Tuning an antibody Fv against NIF3

The target is NGG1p interacting factor NIF3 from Cysteiniphilum.

Target sequence: MHQIYVYVPESHKEAVKDALFEIGIGEFGGYSHCCWETQGTGQFKPLDGSHPVVGAVGSIHHEPEYKLEFLCDCETKLKKILTALKSSHPYETPAYGVIKLESY

Starting Fv, with heavy (HC) and light (LC) chains each numbered sequentially: VH: EVKLVESGGGLVQPGGSLTLSCATSGFSFSSREMYWVRQTPEKRLEWVAYISSSGDEKYYSDAVKGRFTISRDNAKNTLFLQMSRLKSEDTAVYYCARLNGVFMDYWGQGTSVTVSS VL: DVVMTQTPLSLPVSLGDQASISCRSSQSLPDPRMTGLRHWYLQKPGQSPKLLIYKVSNRASGVPDRFSGSGSGTDFTLKISRVEAEDLGVYFCSQSVELGRTTFGGGTKLEIK

Predicted structure:
């Protein structure tokens, strides 16, 4: 059993969900399209601010975004899942993770 | 193999109506957002309309808003564009396109619409 | 509205030359991390457009490594390191925007001198 999570802006959260649902993620306990979302604030500072253009000095940004969480038994599908997640995401380098869950 | 096949284009007079279809196969149509995109006689590409995977969300370019309706039949794997009050500037080749979140990964062959007196 | 300015409009080359096509968006991205909204399509003669580069720098399946994309801010660029005959056609840049909208550049016709 795995938990997959990704941070995504509101504008594209449904597109990322759809990409994962298409490959069978979100099927759990007799339901489909299962996802948990939490609204929050992303924070980052662009590193290339060391080469300033007028008005382009690096600064800390705060942007609204969502954490999407999915449970799946997906060990054999992980490469396919991460490909779908990355390709559908509006960021070139999305923040995501995969956690293996213990079974008791 | 992914296939997108448009049909229903033709010659129509200004003020007329036409319905385009896009038959799809080789993928889970009900799990994909879709576009209509048109290519003008000047070869410019213009986004026309968007529909979400469920069909619950629809968006239109300003040029067609109020005149065109995008729809889908997920049971038949078919996308539609109903066009009404057609103008000469609607003359184009119309493509359906499949979205992969943020880009169009497959395009159909196109169907030609000519609006002329 | 977002305007995509693509230059040049026509690019005559000799086979084996390097080619470079530029695209500029009239509007800054609302989040500077959203550079993944920028793509390139190629329309070969007599064909529909096909995806070439997605999310600035990722080659679509079957696209040779002589194609590369880059960009930052409002500007992004497609380069072809050694032009081959199969590369001829019209190149379109695009930017996806919120709510499923996309804007295209005016196109660049790559042709033999």
């Amino acid at each position: 059993m795995h938990q997959i999570y990704v941070y995504v802006p509101e504008s594209h959260k449904e597109a990322v969900k759809d990409a994962l649902f298409e490959i069978g993620i979100g099927e759990f306990g007799g339901y489909s399209h299962c996802c948990w979302e939490t609204q929050g604030t992303g924070q980052f500072k662009p590193l290339d601010g060391s080469h300033p253009v007028v008005g382009a000095v690096g600064s800390i940004h705060h942007e609204p975004e969502y954490k999407l969480e999915f449970l799946c038994d997906c060990e054999t599908k992980l490469k396919k899942i991460l490909t779908a997640l990355k390709s559908s995401h509006p960021y070139e380098t999305p923040a995501y993770g995969v956690i293996k869950l213990e079974s008791y | 193999e992914v296939k997108l096949v448009e049909s229903g284009g033709g010659l129509v007079q200004p003020g007329g109506s036409l319905t385009l279809s896009c038959a799809t196969s080789g993928f889970s149509f009900s799990s994909r957002e879709m576009y209509w995109v048109r290519q003008t006689p000047e070869k410019r590409l213009e986004w026309v309309a968007y529909i979400s995977s469920s069909g619950d969300e629809k968006y239109y370019s300003d040029a067609v808003k109020g005149r065109f309706t995008i729809s889908r039949d997920n049971a038949k794997n078919t996308l539609f564009l109903q066009m009404s009050r057609l103008k000469s500037e609607d003359t184009a080749v119309y493509y359906c396109a499949r979205l992969n979140g943020v880009f169009m990964d497959y395009w159909g062959q196109g169907t030609s619409v000519t609006v002329s007196s | 509205d977002v305007v995509m300015t693509q230059t040049p409009l026509s690019l005559p080359v000799s086979l084996g030359d390097q080619a470079s096509i530029s695209c500029r968006s009239s509007q800054s991205l609302p989040d500077p991390r959203m550079t993944g909204l920028r793509h390139w399509y190629l329309q070969k003669p007599g064909q529909s457009p096909k995806l070439l580069i997605y999310k600035v720098s990722n080659r679509a399946s079957g696209v040779p490594d002589r194609f590369s994309g880059s960009g930052s801010g409002t500007d992004f660029t497609l380069k072809i390191s050694r032009v081959e005959a199969e590369d001829l056609g019209v190149y379109f840049c695009s930017q996806s925007v919120e709510l499923g909208r996309t804007t295209f550049g005016g196109g660049t016709k790559l042709e033999i001198k």

Every structure here is computed, and every binding effect is a prediction drawn from those models, not a measurement.

Q: LC G36 in CDR-L1 makes a backbone hydrogen bond with target P90, while LC E98 in CDR-L3 has no steady contact. What is the predicted binding consequence of LC G36L + LC E98F?

A: Reduced binding, though the variant cannot be placed reliably on the target. Leucine may crowd the close approach to target P90, but either replacement could be responsible. The starting design stays.

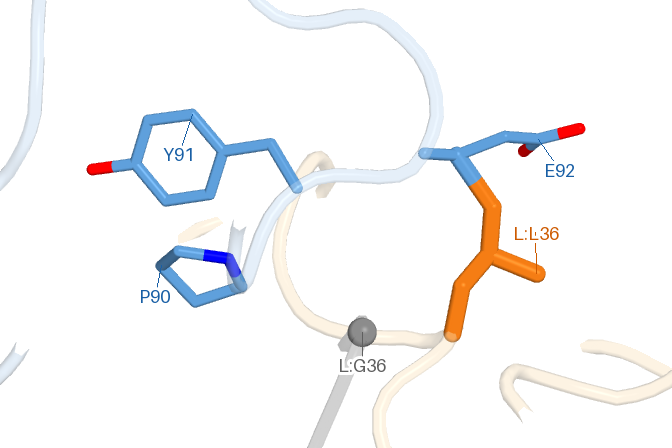
LC G36L near target P90, Y91 and E92, with old side chains in gray, new ones in orange and target residues in blue. In every panel, a dashed line is a polar contact in that particular model; the text counts only contacts that most of the models share.

Q: HC G101 in CDR-H3 just grazes target A15 and S88. Could you tell me whether HC G101P improves predicted affinity?

A: No, predicted affinity drops, and the binding geometry becomes uncertain. Proline restricts the backbone and removes its NH group, so it may prevent a loop shape that glycine allows.

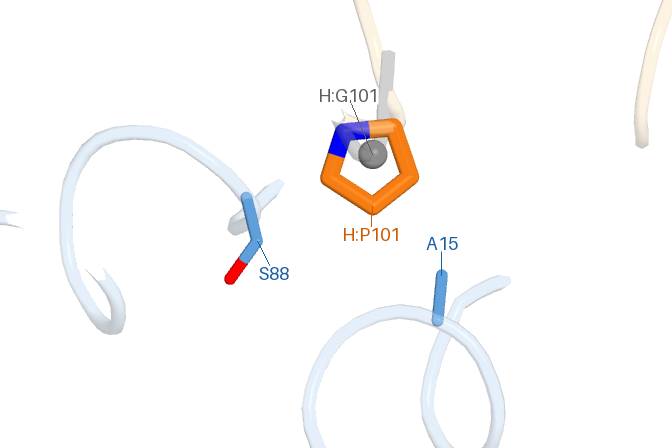
HC G101P near target A15 and S88.

Q: HC S31 in CDR-H1 rests against target E22, LC M34 in CDR-L1 against target P9 and Y91, and LC G36 bonds to the target P90 backbone. Might HC S31N + LC M34F + LC G36D be expected to bind more poorly?

A: Yes, poorer binding is expected, with no dependable model of the complex. A rigid ring may fit less well than methionine, and the aspartate lands near acidic target E92, but the three effects cannot be separated.

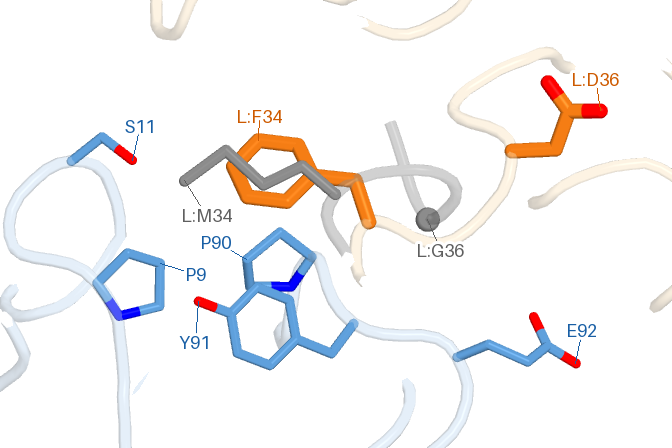
LC M34F + LC G36D near target P9, S11, P90, Y91 and E92.

Q: HC V102 in CDR-H3 touches target H12 and P90. LC R33 in CDR-L1 lies against target F44 and Y91, hydrogen-bonds to Y91 and forms a salt bridge with target E65. Would HC V102R + LC R33S likely compromise the hold on the target?

A: Yes, the predicted hold weakens, and no clear binding arrangement emerges. Serine lacks the reach and charge for that salt bridge, while the new arginine may be too large for the valine's spot. Either could matter.

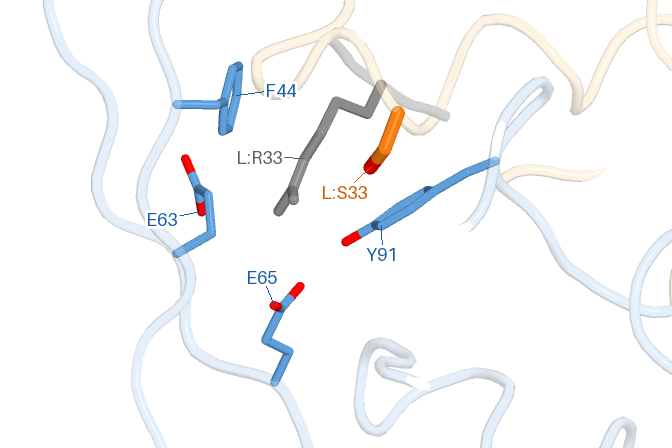
LC R33S overlaid on the earlier design's pose, near target F44, E63, E65 and Y91.

Q: LC D31 in CDR-L1 touches target E63, a like charge, and both touches and hydrogen-bonds to target Y91. How would you summarise the predicted effect of LC D31S?

A: Essentially unaltered binding. Serine hydrogen-bonds to target E63, and LC R33 gains a salt bridge to that glutamate. Losing the contacts with target Y91 may cancel the relief of repulsion. The starting design remains the best design so far.

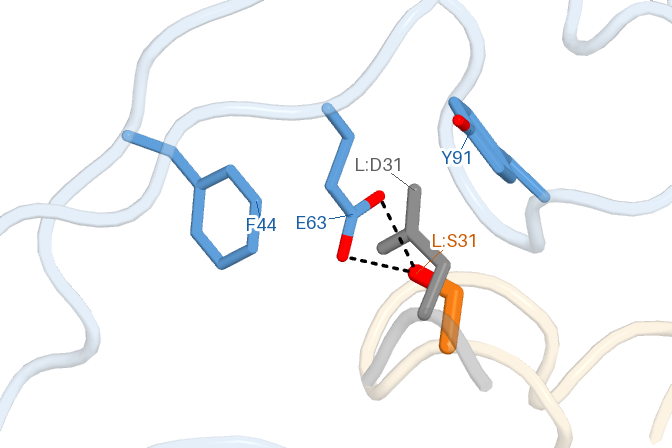
LC D31S near target F44, E63 and Y91.

Q: HC S28 in CDR-H1 brushes target E22, and HC F103 in CDR-H3 leans on target S87. Does HC S28T + HC F103I improve predicted affinity?

A: No, predicted affinity drops, and the variant's position on the target is in doubt. Branched isoleucine may not support the loop as a flat ring does, although the threonine could also contribute.

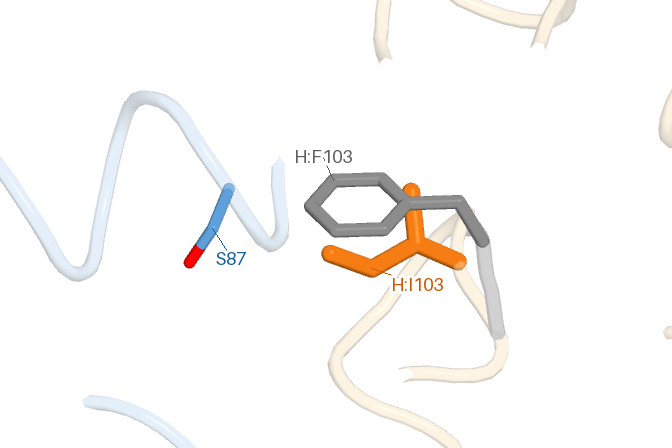
HC F103I near target S87.

Q: HC N100 in CDR-H3 hydrogen-bonds to target S87. Might HC N100F be expected to bind more poorly?

A: No; it should bind better. The ring settles against target A19, A84, S87 and S88, while LC V56 picks up target E92 and HC E33 stops touching target D18. Covering these small helical residues probably repays the lost hydrogen bond. This becomes the best design so far.

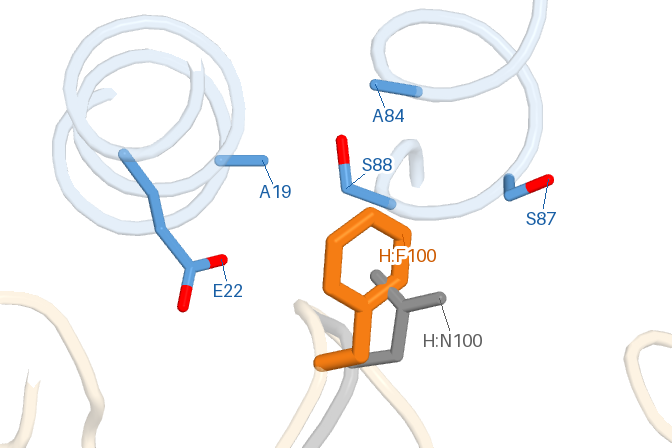
HC N100F near target A19, E22, A84, S87 and S88.

Q: HC S31 contacts target E22, and LC G36 has its backbone bond to target P90. Would HC S31D + LC G36S likely compromise the hold?

A: Unlikely; the predicted hold tightens greatly. The aspartate keeps the contact with target E22 and hydrogen-bonds to target H33, despite the like charge of nearby target D18. The serine trades the backbone bond for contact with target E92. LC M34 also reaches target P90, while LC D31 loses its bond to target Y91 and LC V56 leaves target E92.

The histidine bond may help, and small serine may fit where leucine and aspartate seemed not to, but neither replacement is tested alone. Both carry forward.

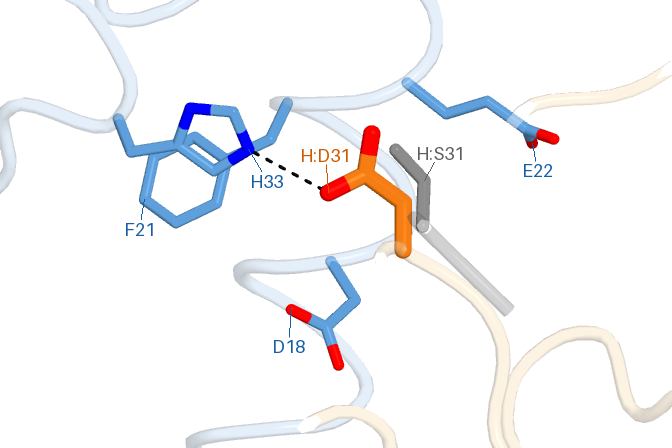
HC S31D near target D18, F21, E22 and H33.

Q: HC R32 in CDR-H1 lies against target E22 in a salt bridge, and LC V97 in CDR-L3 has no steady contact. What is the predicted binding consequence of HC R32Y + LC V97S?

A: Greatly reduced binding. Tyrosine still touches and hydrogen-bonds to target E22, the serine grazes target H12, and LC D31 regains its bond to target Y91. The lost charge pair is the likeliest cause, though the serine may share the blame.

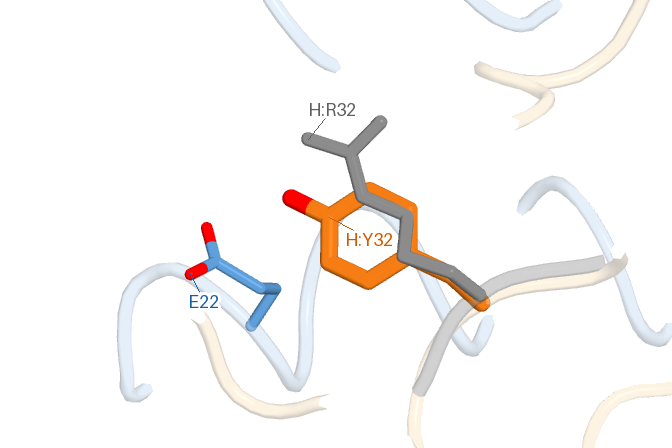
HC R32Y near target E22.

Q: HC F100 covers target A19, A84, S87 and S88. LC R33 engages target F44, E65, Y91 and now the E92 backbone, and LC L99 in CDR-L3 touches target S11. Could you tell me whether HC F100W + LC R33K + LC L99F improves predicted affinity?

A: No, predicted affinity drops sharply, and no trustworthy complex is found. The larger rings may overfill their sites, and lysine keeps the charge but lacks arginine's flat, multiply bonding tip. Any of these could contribute.

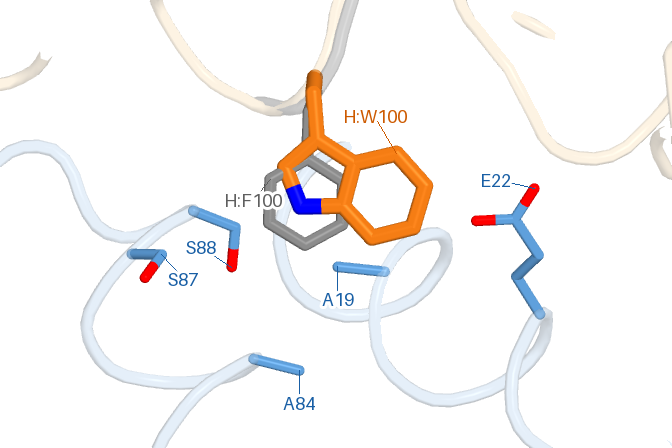
HC F100W overlaid on the earlier design's pose, near target A19, E22, A84, S87 and S88.

Q: HC F27 in CDR-H1 skims target E22, while HC F100 covers its alanine and serine patch. Might HC F27I + HC F100L be expected to bind more poorly?

A: Yes, much poorer binding is expected. Isoleucine still skims target E22, but leucine retains only target A19. New contacts from HC D31 to target F21 and HC E33 to target D18, plus a salt bridge from HC R98 to target E22, do not compensate. Leucine probably underfills the patch, although losing HC F27 could also unsettle its loop.

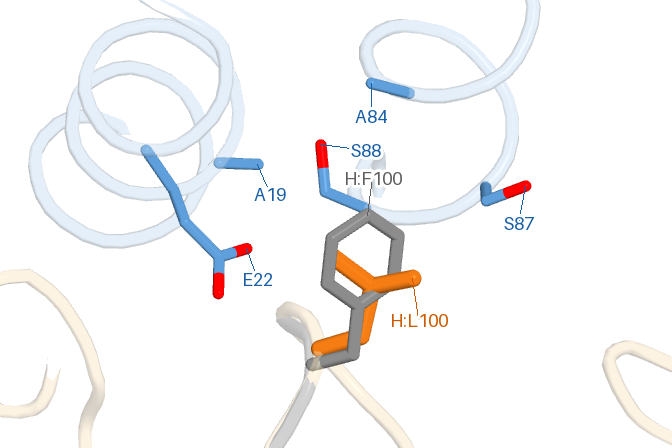
HC F100L near target A19, E22, A84, S87 and S88.

Q: HC E33 in CDR-H1 touches target A15 and sits near the like-charged target D18. HC S54 in CDR-H2 has no steady contact, and LC T35 in CDR-L1 grazes target E92. Would HC E33Q + HC S54R + LC T35Q likely compromise the hold?

A: Unlikely; the hold would probably tighten. HC Q33 stays against target A15 and hydrogen-bonds to target D18, while the other two make no lasting contact. Turning repulsion into a hydrogen bond is a plausible but unisolated explanation. All three join the best design so far.

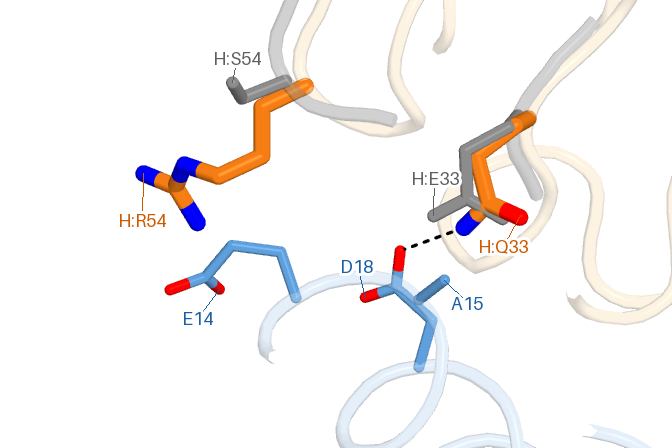
HC E33Q + HC S54R near target E14, A15 and D18.

Q: HC Q33 meets target A15 and D18, and LC M34 nestles against target P9, P90 and Y91. How would you summarise the predicted effect of HC Q33E + LC M34E?

A: Greatly reduced binding. The bond to target D18 reverts to a like-charge encounter, and LC E34 loses target P9, although HC F103 regains contact with target S87. Both the restored repulsion and a charge set among largely nonpolar rings probably cost something.

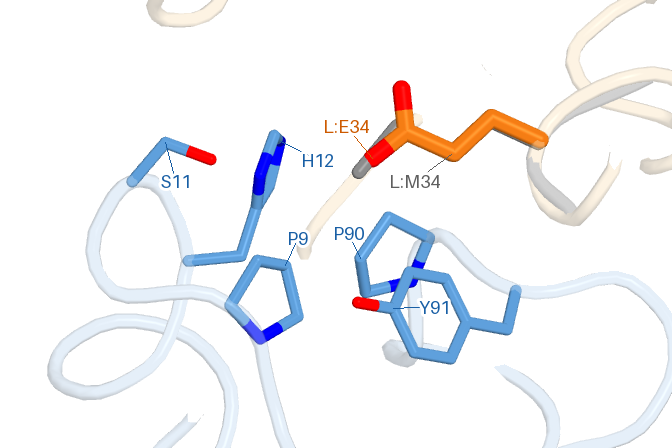
LC M34E near target P9, S11, H12, P90 and Y91.

Q: LC K55 in CDR-L2 hydrogen-bonds to the backbone of target K86, H89 and Y91. Does LC K55M improve predicted affinity?

A: No, predicted affinity falls steeply. Methionine only grazes those residues and target S87. Framework residue LC Y54 also loses its hydrogen bond and packing with target S87, and LC M34 loses target P9. Lysine's ammonium group probably anchors this region through backbone carbonyls, which a nonpolar chain of similar length cannot do.

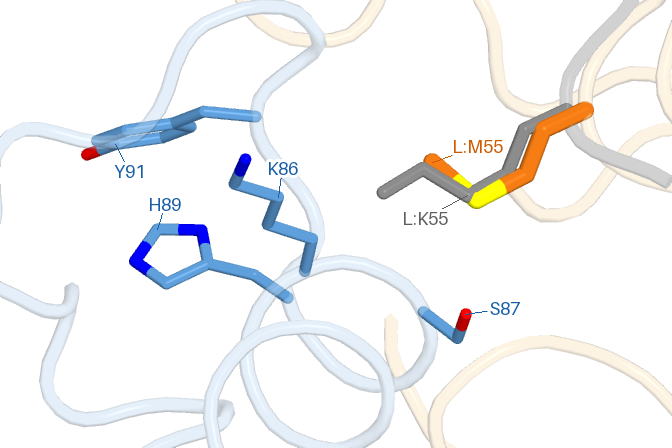
LC K55M near target K86, S87, H89 and Y91.

Q: LC P30 in CDR-L1 brushes target V53. In CDR-L3, LC V97 brushes target H12 and LC T102 has no steady contact. Might LC P30A + LC V97L + LC T102V be expected to bind more poorly?

A: No; predicted binding is similar. The contacts stay just as faint, suggesting that these positions contribute little directly. The variant is not kept.

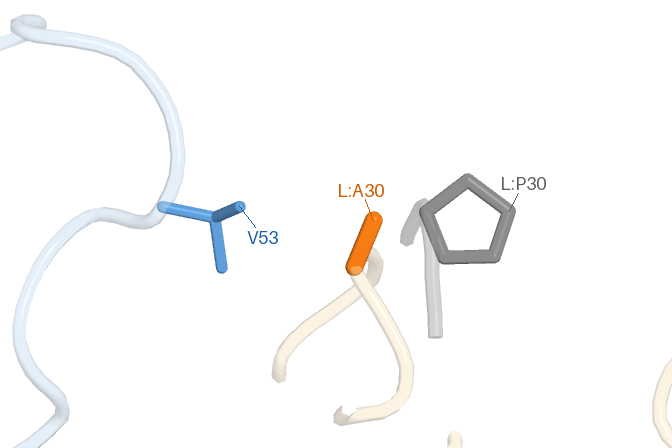
LC P30A near target V53.

Q: HC D31 touches target E22 and bonds to target H33 near D18, while HC V102 rests on target P90. Would HC D31R + HC V102L likely compromise the hold?

A: Yes, the predicted hold weakens greatly. Arginine bonds to target H33 and the F21 backbone, and leucine shifts from target P90 to H12. HC R32 stops packing against target E22, and HC Q33 loses its bond to target D18. Although a positive charge looks suited to this acidic helix, the longer side chains may displace their neighbours.

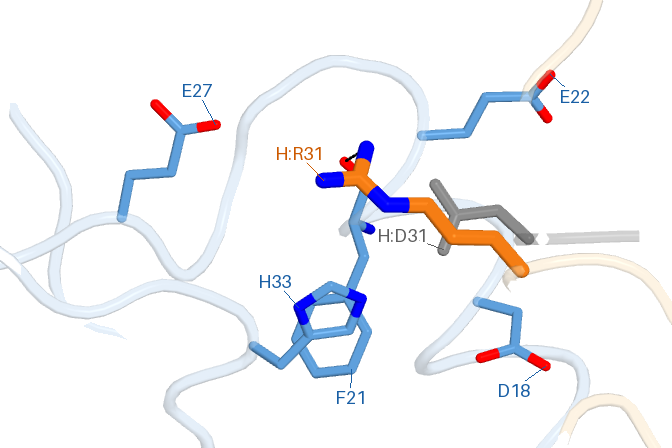
HC D31R near target D18, F21, E22, E27 and H33.

Q: HC L99 in CDR-H3 and LC V56 in CDR-L2 have no steady contacts, and LC P30 brushes target V53. What is the predicted binding consequence of HC L99N + LC P30A + LC V56L?

A: Enhanced binding. The alanine grazes target V53 and V54, the other two still make no steady contact, and LC K55 regains packing against target S87. These small changes do not clearly explain the gain. All three replacements are kept.

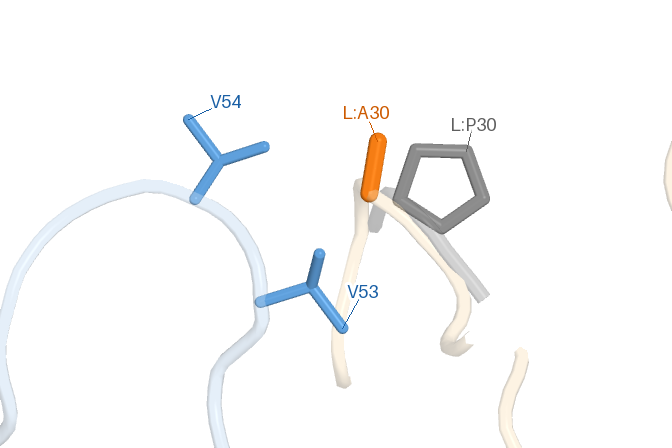
LC P30A near target V53 and V54.

That variant is the best overall, with a confidently modelled interface and much better predicted binding than the start. It carries HC S31D + E33Q + S54R + L99N + N100F and LC P30A + T35Q + G36S + V56L.

Final sequence: VH: EVKLVESGGGLVQPGGSLTLSCATSGFSFSDRQMYWVRQTPEKRLEWVAYISSRGDEKYYSDAVKGRFTISRDNAKNTLFLQMSRLKSEDTAVYYCARNFGVFMDYWGQGTSVTVSS VL: DVVMTQTPLSLPVSLGDQASISCRSSQSLADPRMQSLRHWYLQKPGQSPKLLIYKLSNRASGVPDRFSGSGSGTDFTLKISRVEAEDLGVYFCSQSVELGRTTFGGGTKLEIK

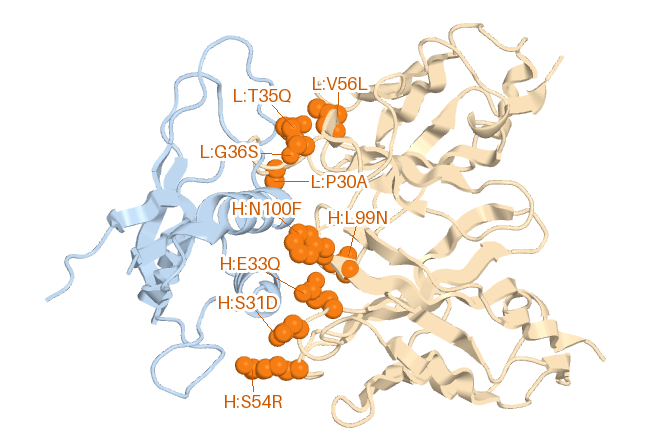
The final complex, with the target pale blue, the binder pale orange and side chains that differ from the start as orange spheres.

The predictions favor phenylalanine at HC 100, covering target A19, A84, S87 and S88, and lysine at LC 55, bonding to the backbone of target K86, H89 and Y91. These two have the clearest support, from single replacements.

The remaining preferences rest mostly on combined replacements. Along the target's acidic helix, the models favor arginine at HC 32 for E22, neutral glutamine at HC 33 for D18, and aspartate at HC 31 reaching target H33. Around target P90 and Y91, they favor nonpolar LC M34 and HC V102, a small serine at LC 36, and arginine at LC 33, which also pairs with target E65.

They argue against proline at HC 101, an acid at HC 33 or LC 34, larger side chains at HC 102 or LC 36, and giving up the charged anchors, even for residues of similar size.